# Reading a nanobody interface with a lipoprotein

The target, a lipoprotein: MQRTTDMKKSLLMLILLTSCNAFADKIPNSIENLIAVFDTRTHSLESGVLSIKYSKQKLHIDAADAMFEGICTDLSMHKWKPETIKKIRLLNVSLDQGFEIDAGGAECKKTGKMTFDEARAYRQGFIKPIP

The starting binder, a nanobody (VHH): QVQLVESGGGLVQAGGSLRLSCVVSGSISSSAIMGWYRQAPGKQRELVAAINSRGTTYYVDSVKGRFTISKDNAKKTVYLQMNSLKPEDTADYFCNLMGLGEDEGSVWGQGTQVTVSS

Predicted complex (target, then binder):
Amino acid sequence: MQRTTDMKKSLLMLILLTSCNAFADKIPNSIENLIAVFDTRTHSLESGVLSIKYSKQKLHIDAADAMFEGICTDLSMHKWKPETIKKIRLLNVSLDQGFEIDAGGAECKKTGKMTFDEARAYRQGFIKPIP
Amino acid sequence: QVQLVESGGGLVQAGGSLRLSCVVSGSISSSAIMGWYRQAPGKQRELVAAINSRGTTYYVDSVKGRFTISKDNAKKTVYLQMNSLKPEDTADYFCNLMGLGEDEGSVWGQGTQVTVSS
Repeated sequence: MQRTTDMKKSLLMLILLTSCNAFADKIPNSIENLIAVFDTRTHSLESGVLSIKYSKQKLHIDAADAMFEGICTDLSMHKWKPETIKKIRLLNVSLDQGFEIDAGGAECKKTGKMTFDEARAYRQGFIKPIP
Repeated sequence: QVQLVESGGGLVQAGGSLRLSCVVSGSISSSAIMGWYRQAPGKQRELVAAINSRGTTYYVDSVKGRFTISKDNAKKTVYLQMNSLKPEDTADYFCNLMGLGEDEGSVWGQGTQVTVSS
């Protein structure tokens, strides 16, 4: 009986460690590569909220749309589950200006049959300035 | 005022190569990101590749290993070298320049058609 109890403990420990390490903080590698093209200082993913701090003092709304559009393009390649990113926060270097996008993978999937202008208008409807 | 002019599109057989060029007129911000997008008939325009001022690149998986984005700062030109072309690469290809700052924003070219025959 000792052997079966040890296997259950070992399996449970492995599952807990894998779940904690793999899902809470891991950004899809393709999204990491996308972010690297932008002039950013730091970024993180927590509970579906992708947070990005830019090097710029003031961000244009087109920077927010470009990040959102890039994420949607990346999802169209089926690299990660839509629920991985549920909200996107983009902040300047001083953390006092930027944009919050109350949207992520689920909204990206809805743009698949839209024209370029329709998709841009749809995305921009989720982009709100901070403050 | 910034303008972008693409060239290098055309008709090519599958397995062939094309090099797209995008010439920028006007000032380019040190934080600008340049990219190539494509739009096939009946589909949404999608990012293909991007490059920043430091030479960091991004590619969508469907073109990795076949396409190379590069730039020549002296000529204010961004290139897309497309090798091993497939019929599914058929699209209008658009150059984009995106400045991140408050007074900058996004500029688009008019596009250049790439047609890959089977």

The site is largely helical. On the target, Val37 and Phe38 form a hydrophobic patch that meets the binder's CDR1 and CDR2. The binder's CDR3 follows the target from Tyr54 through Lys58 and His60 to Asp62 and Ala63, while its framework rests against the target's Thr73, Met77 and Phe116.

Every structure and outcome here is computed, not measured. Residues are numbered sequentially along each chain, without an antibody numbering scheme. Each round makes substitutions in the incumbent, the best binder so far, and is compared with it.

## The CDR loops and the helical face

Q: With T56I, M98L and G99D, does the binder become less sticky toward the target?

A: No, it is predicted to become much stickier, and this variant becomes the incumbent. In CDR2, Thr56 lay against the target's Ala36; Ile56 also reaches Val37, plausibly a better match for this nonpolar patch. In CDR3, Leu98 keeps methionine's contacts with the target's Asp62 and Ala63 but loses Ala66, and Asp99 only grazes His60. Framework Gln44 gains contacts with the target's Met114 and Thr115, while binder Glu102 loses its backbone hydrogen bond to Lys58. No single substitution can take the credit.

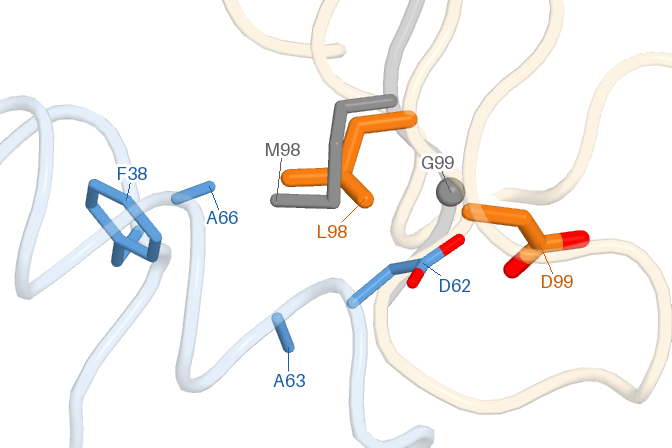
M98L and G99D beside the target's Phe38, Asp62, Ala63 and Ala66, with old side chains gray, new ones orange and target residues blue. Only one of the repeated predictions is pictured each time, with dashes for its possible hydrogen bonds; the text counts only contacts that most of the models share.

Q: Does the variant with I33W, I56M and G101K bind more tightly or more loosely than the incumbent?

A: Far more loosely, by prediction, so the incumbent stays. Binder Ile33, in CDR1, sat against the target's Val37 and Phe38, Ile56 covered Ala36 and Val37, and Gly101, in CDR3, skimmed Tyr54 and Lys58. The variant cannot be placed reliably, so its contacts are unknown. Tryptophan may crowd the patch, and lysine may be repelled by the target's Lys58.

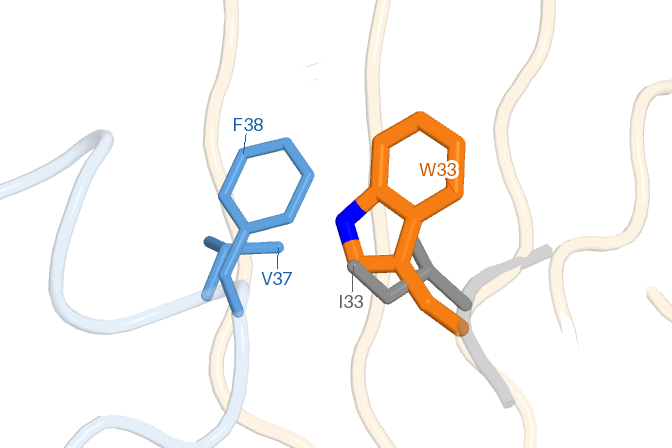
I33W beside the target's Val37 and Phe38.

Q: Suppose T57I and G101E are introduced. What happens to binding?

A: Predicted binding stays put, and neither is kept. CDR2 position 57 only brushes the target's Val37, as threonine or isoleucine. Binder Glu101 settles against the target's Tyr54, Lys56 and Lys58, reasonable company for an acid, but forms no salt bridge. Meanwhile binder Ser31 loses the target's Lys56, and framework Tyr37 loses Glu69, so gains and losses may cancel.

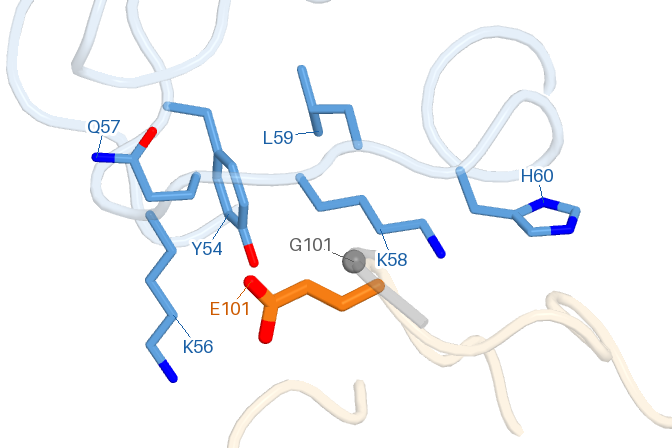
G101E beside the target's Tyr54, Lys56, Lys58 and His60.

Q: Would you expect A50F, N52F and R54Y to help the binder engage the target?

A: No, they should hinder engagement severely, and all are dropped. In CDR2, Ala50 lay at the edge of the target's Val37, Asn52 hydrogen-bonded to that residue's backbone, and Arg54 formed a salt bridge with Asp39. No dependable pose emerges. Phenylalanine cannot supply asparagine's hydrogen bond, tyrosine lacks arginine's charge, and three new rings may not fit.

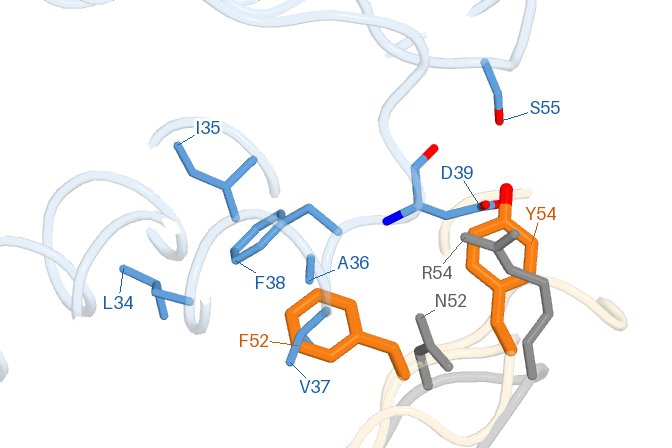
N52F and R54Y, laid onto the incumbent's pose, near the target's Ala36, Val37, Phe38 and Asp39.

Q: Do Y58G and L98R leave the binder less sticky?

A: Yes, far less sticky in the prediction, and the incumbent stands. Binder Tyr58, in CDR2, rested on the target's Asn33 and Leu34 and hydrogen-bonded to Asp74; glycine can do neither. Arginine at 98 might seem suited to the target's Asp62, but it brings length and charge where leucine also lay against Ala63. The variant's placement is too uncertain to show which change matters more.

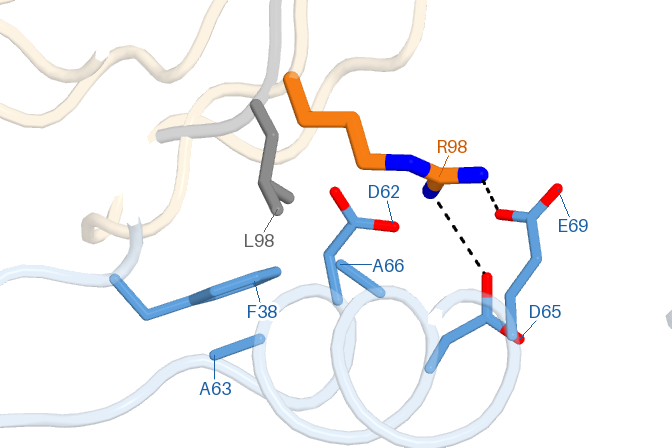
L98R near the target's Phe38, Asp62, Ala63, Asp65 and Glu69.

## CDR1, CDR3 and the target from Tyr54 to Asp62

Q: Is binding tighter or looser with S30N, D99W and G105N?

A: Much looser in the model, so none carries forward. In CDR1, Ser30 hydrogen-bonded to the target's Lys56, whereas Asn30 finds no lasting partner and neighbouring Ser31 lets go too. In CDR3, Trp99 loses aspartate's slight touch on the target's His60, and Asn105 only grazes Asp62. Binder Glu104 gains contact with His60, but Gln44 loses Met114. The larger side chains appear to add little while CDR1 gives up its hold.

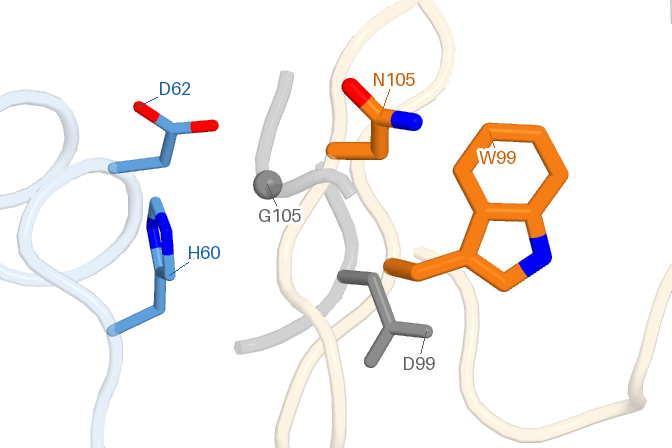
G105N and D99W near the target's His60 and Asp62.

Q: If D103S and S106A go in, what happens to binding?

A: Computed binding holds steady, and the incumbent remains. CDR3 position 103 hardly meets the target's His60 either way. Binder Ala106 keeps serine's contact and hydrogen bond with the target's Asp62. That bond uses the binder's backbone, which suggests why the hydroxyl is dispensable.

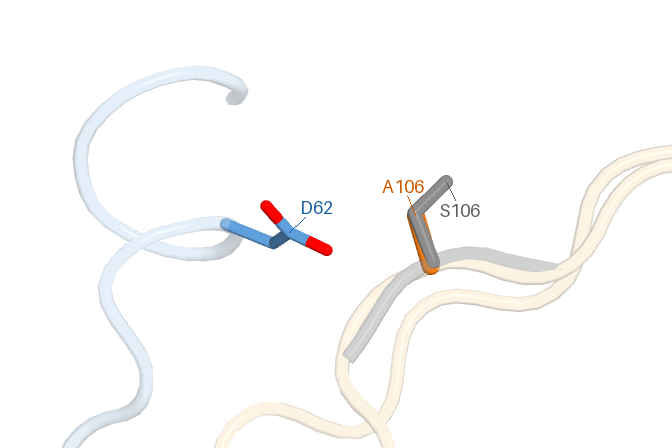
S106A beside the target's Asp62.

Q: Should S31N and G101K help engagement?

A: No, they are predicted to hinder it greatly, and both are discarded. Binder Asn31 keeps serine's contact with the target's Lys56 and adds a hydrogen bond. Lys101, however, loses even glycine's light contact with the target's Tyr54 and Lys58 through His60. The framework also shifts, gaining contacts with the target's Thr111 and Thr73 but losing hydrogen bonds to Glu69 and Met114. Repulsion from the target's lysines would fit both poor results with Lys101, though it is never tested alone.

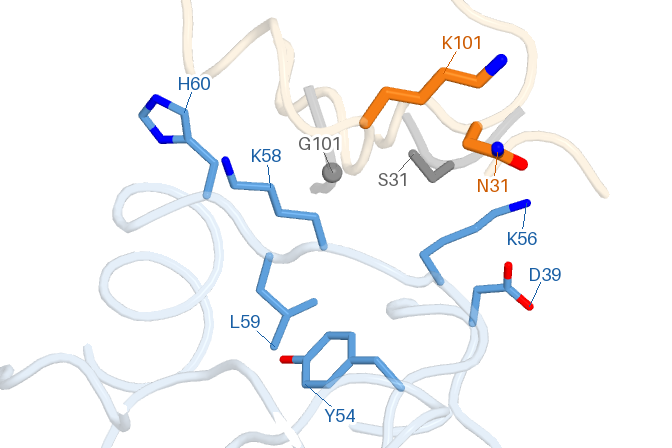
S31N and G101K near the target's Tyr54, Lys56, Lys58 and His60.

Q: With S31L, L100E and G101E, does the binder lose stickiness?

A: Yes, it is modelled as less sticky, and the incumbent holds. In CDR3, Leu100 nestled against the target's Phe38, Tyr54 and Ala63, with a backbone-to-backbone hydrogen bond to His60. Glu100 keeps Ala63 but trades the rest for contacts with Lys56, including a salt bridge. Binder Leu31 and Glu101 also touch the target's Lys56. Since Glu101 was tolerated earlier, losing leucine's hydrophobic fit is a likely cost, though Leu31 may contribute.

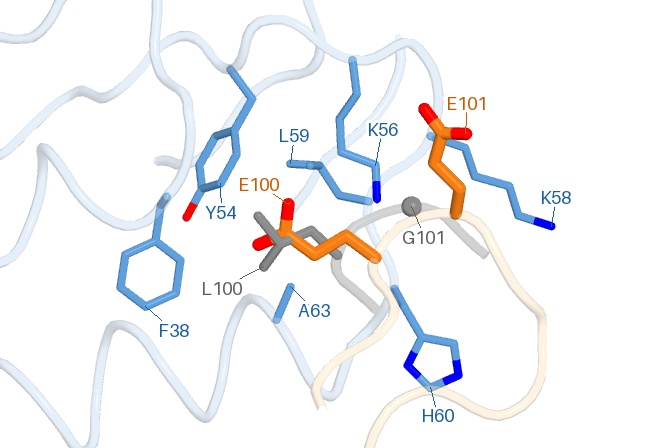
L100E and G101E near the target's Phe38, Tyr54, Lys56, His60 and Ala63.

## The charged rim

Q: Does the S31F and S106K variant bind more tightly or more loosely?

A: More loosely, as computed, so it is set aside. Binder Phe31 touches the target's Lys56, as serine did. Lys106 exchanges serine's hold on the target's Asp62 for a salt bridge with Asp65, but comes close to the like-charged Arg120. Binder Leu100 also loses Tyr54 and its hydrogen bond to His60, bonding to Lys56 instead. Repulsion and a displaced CDR3 may outweigh the new salt bridge.

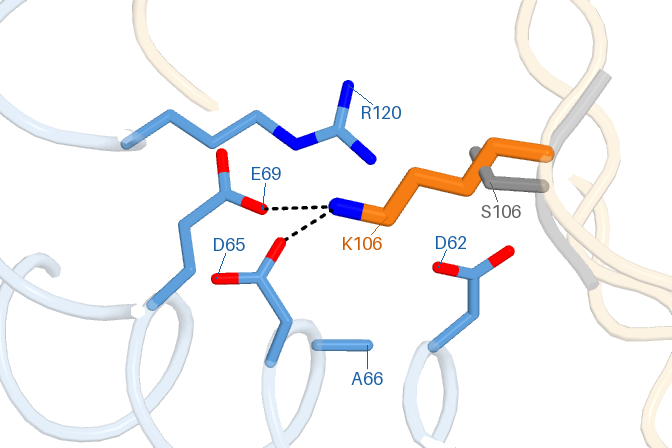
S106K among the target's Asp62, Asp65, Glu69 and Arg120.

Q: Suppose R54K and E102Y are made. How does binding respond?

A: It is expected to stay about level, and the incumbent is unchanged. Binder Lys54 preserves arginine's salt bridge with the target's Asp39, suggesting that either positive side chain serves. CDR3 position 102 only skims the target's His60, before and after. Binder Asp103 gains a salt bridge with the target's Lys58, without evident benefit overall.

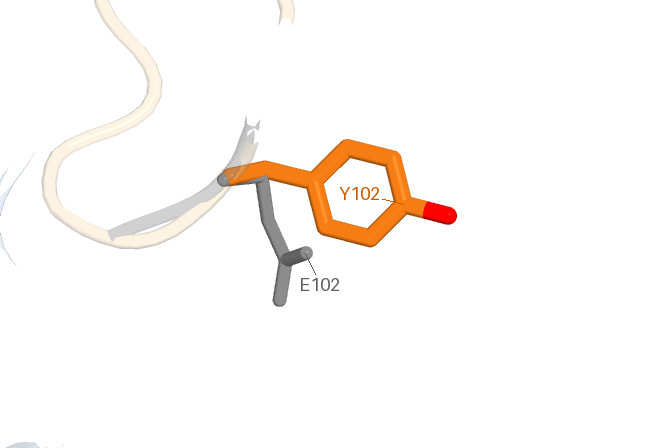
E102Y, with no target residue close enough to be drawn.

Q: Would R54Y and S106Y help the binder engage?

A: No, they should hinder engagement, and neither is retained. Binder Tyr54 still touches the target's Asp39 but cannot form the salt bridge. Tyr106 keeps serine's contact and backbone hydrogen bond with the target's Asp62. The lost charge pair is the most visible explanation, although the added bulk at 106 cannot be excluded.

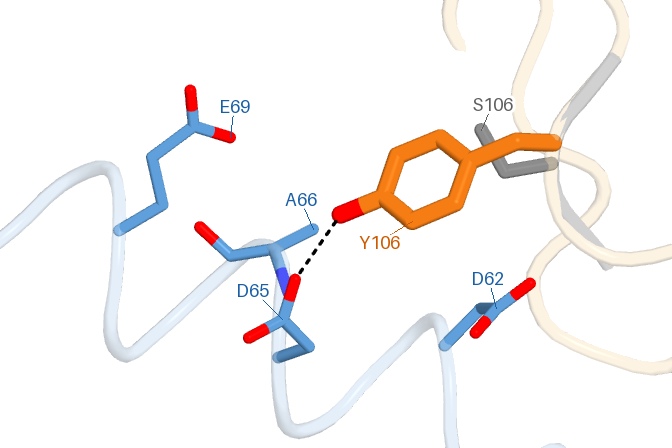
S106Y near the target's Asp62, Asp65, Ala66 and Glu69.

Q: Do E104G and S106E make the binder less sticky?

A: No, it is predicted to be stickier, and this variant becomes the incumbent. Binder Glu106 gives up the target's Asp62 and forms a salt bridge with Arg120, despite lying near the like-charged Glu69. Position 104 only grazed the target's His60 and Asp62, and glycine there removes a negative charge near that aspartate. Binder Ser31 now hydrogen-bonds to the target's Lys56, while Leu98 loses Ala63. Pairing with Arg120 would fit the contrast with Lys106, but Gly104 may share the credit.

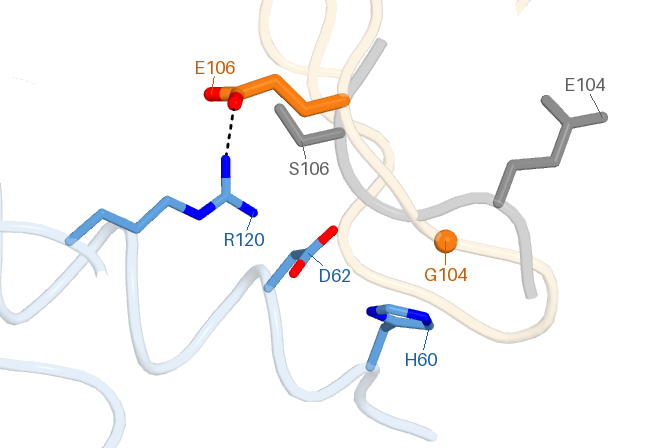
S106E and E104G near the target's His60, Asp62 and Arg120.

## CDR1 and the surface around the target's Asp39

Q: With S31L and I33Y, is the hold on the target tighter or looser?

A: Far looser in the prediction, so both are rejected. Binder Ser31 hydrogen-bonded to the target's Tyr54 and Lys56; leucine has no hydroxyl and makes no stable contact. Tyr33 keeps the target's Phe38 but exchanges Val37 for Asp39. Binder Tyr58 picks up Val37, yet Ser30 loses its bond to Lys56, and framework Tyr37 loses its bond to Glu69 and contact with Phe116. As with Trp33, a large ring may fit this patch poorly.

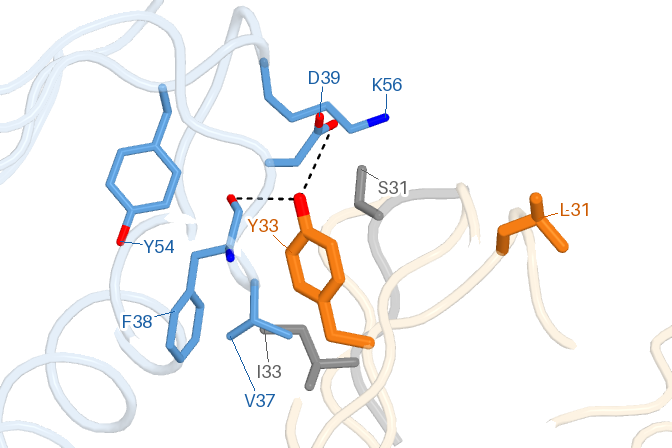
I33Y and S31L near the target's Val37, Phe38, Asp39, Tyr54 and Lys56.

Q: If I28V, R54K and D103F are introduced, what happens to binding?

A: Modelled binding stays put, and the incumbent is kept. CDR1 position 28 has no regular target contact either way, and binder position 103 still only brushes the target's His60. Binder Lys54 forms a salt bridge with the target's Asp39, which this incumbent's arginine hardly reaches. Binder Gly105 gains a backbone hydrogen bond to the target's Asp62, while Ser31 loses its bond to Lys56. These changes may offset one another.

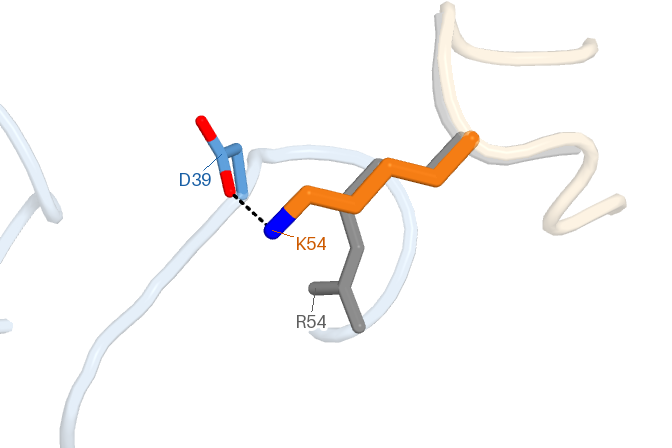
R54K beside the target's Asp39.

## The whole interface

The best design overall carries T56I, M98L, G99D, E104G and S106E. It is predicted to bind far better than the starting nanobody, with a confidently modelled interface.

Its sequence: QVQLVESGGGLVQAGGSLRLSCVVSGSISSSAIMGWYRQAPGKQRELVAAINSRGITYYVDSVKGRFTISKDNAKKTVYLQMNSLKPEDTADYFCNLLDLGEDGGEVWGQGTQVTVSS

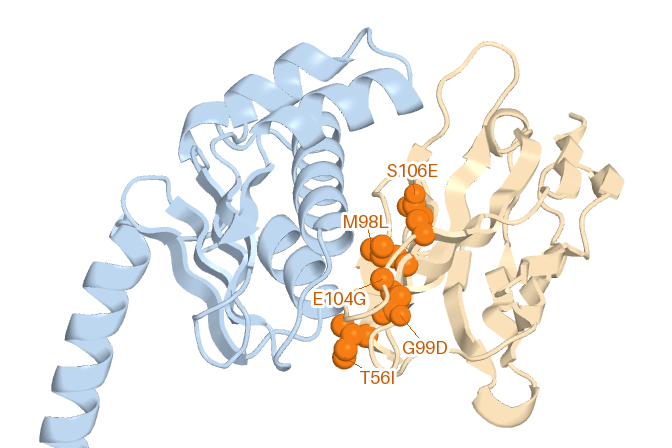
The final complex, with the target pale blue, the binder pale orange and side chains that differ from the start as orange spheres.

## What this target wants from a binder

The predictions favor medium-sized aliphatic side chains at the core: binder Ile33 and Ile56 on the target's Ala36 to Phe38 patch, Leu100 against Phe38, Tyr54 and Ala63, and Leu98 beside Asp62. Around these, they favor keeping binder Asn52 bonded to the target's Val37 backbone, Tyr58 bonded to Asp74, and small, polar Ser30 and Ser31 by Lys56. Framework Tyr37, Gln44, Arg45 and Trp108 surround the target's Phe116, and Val60 and Asp61 meet Met77, though none was varied.

At the rim, the predictions favor arginine or lysine at binder position 54, near the target's Asp39, and glutamate at 106, facing Arg120, together with glycine at 104. Binder positions 28, 57, 102 and 103 appear tolerant of the changes tried.

They disfavor large rings at binder positions 33, 50 and 52, larger residues at 30 and 31, loss of Tyr58, charge at 98 or 100, tyrosine at 54, and lysine at 101 or 106. Because substitutions always came in groups, each preference remains an inference.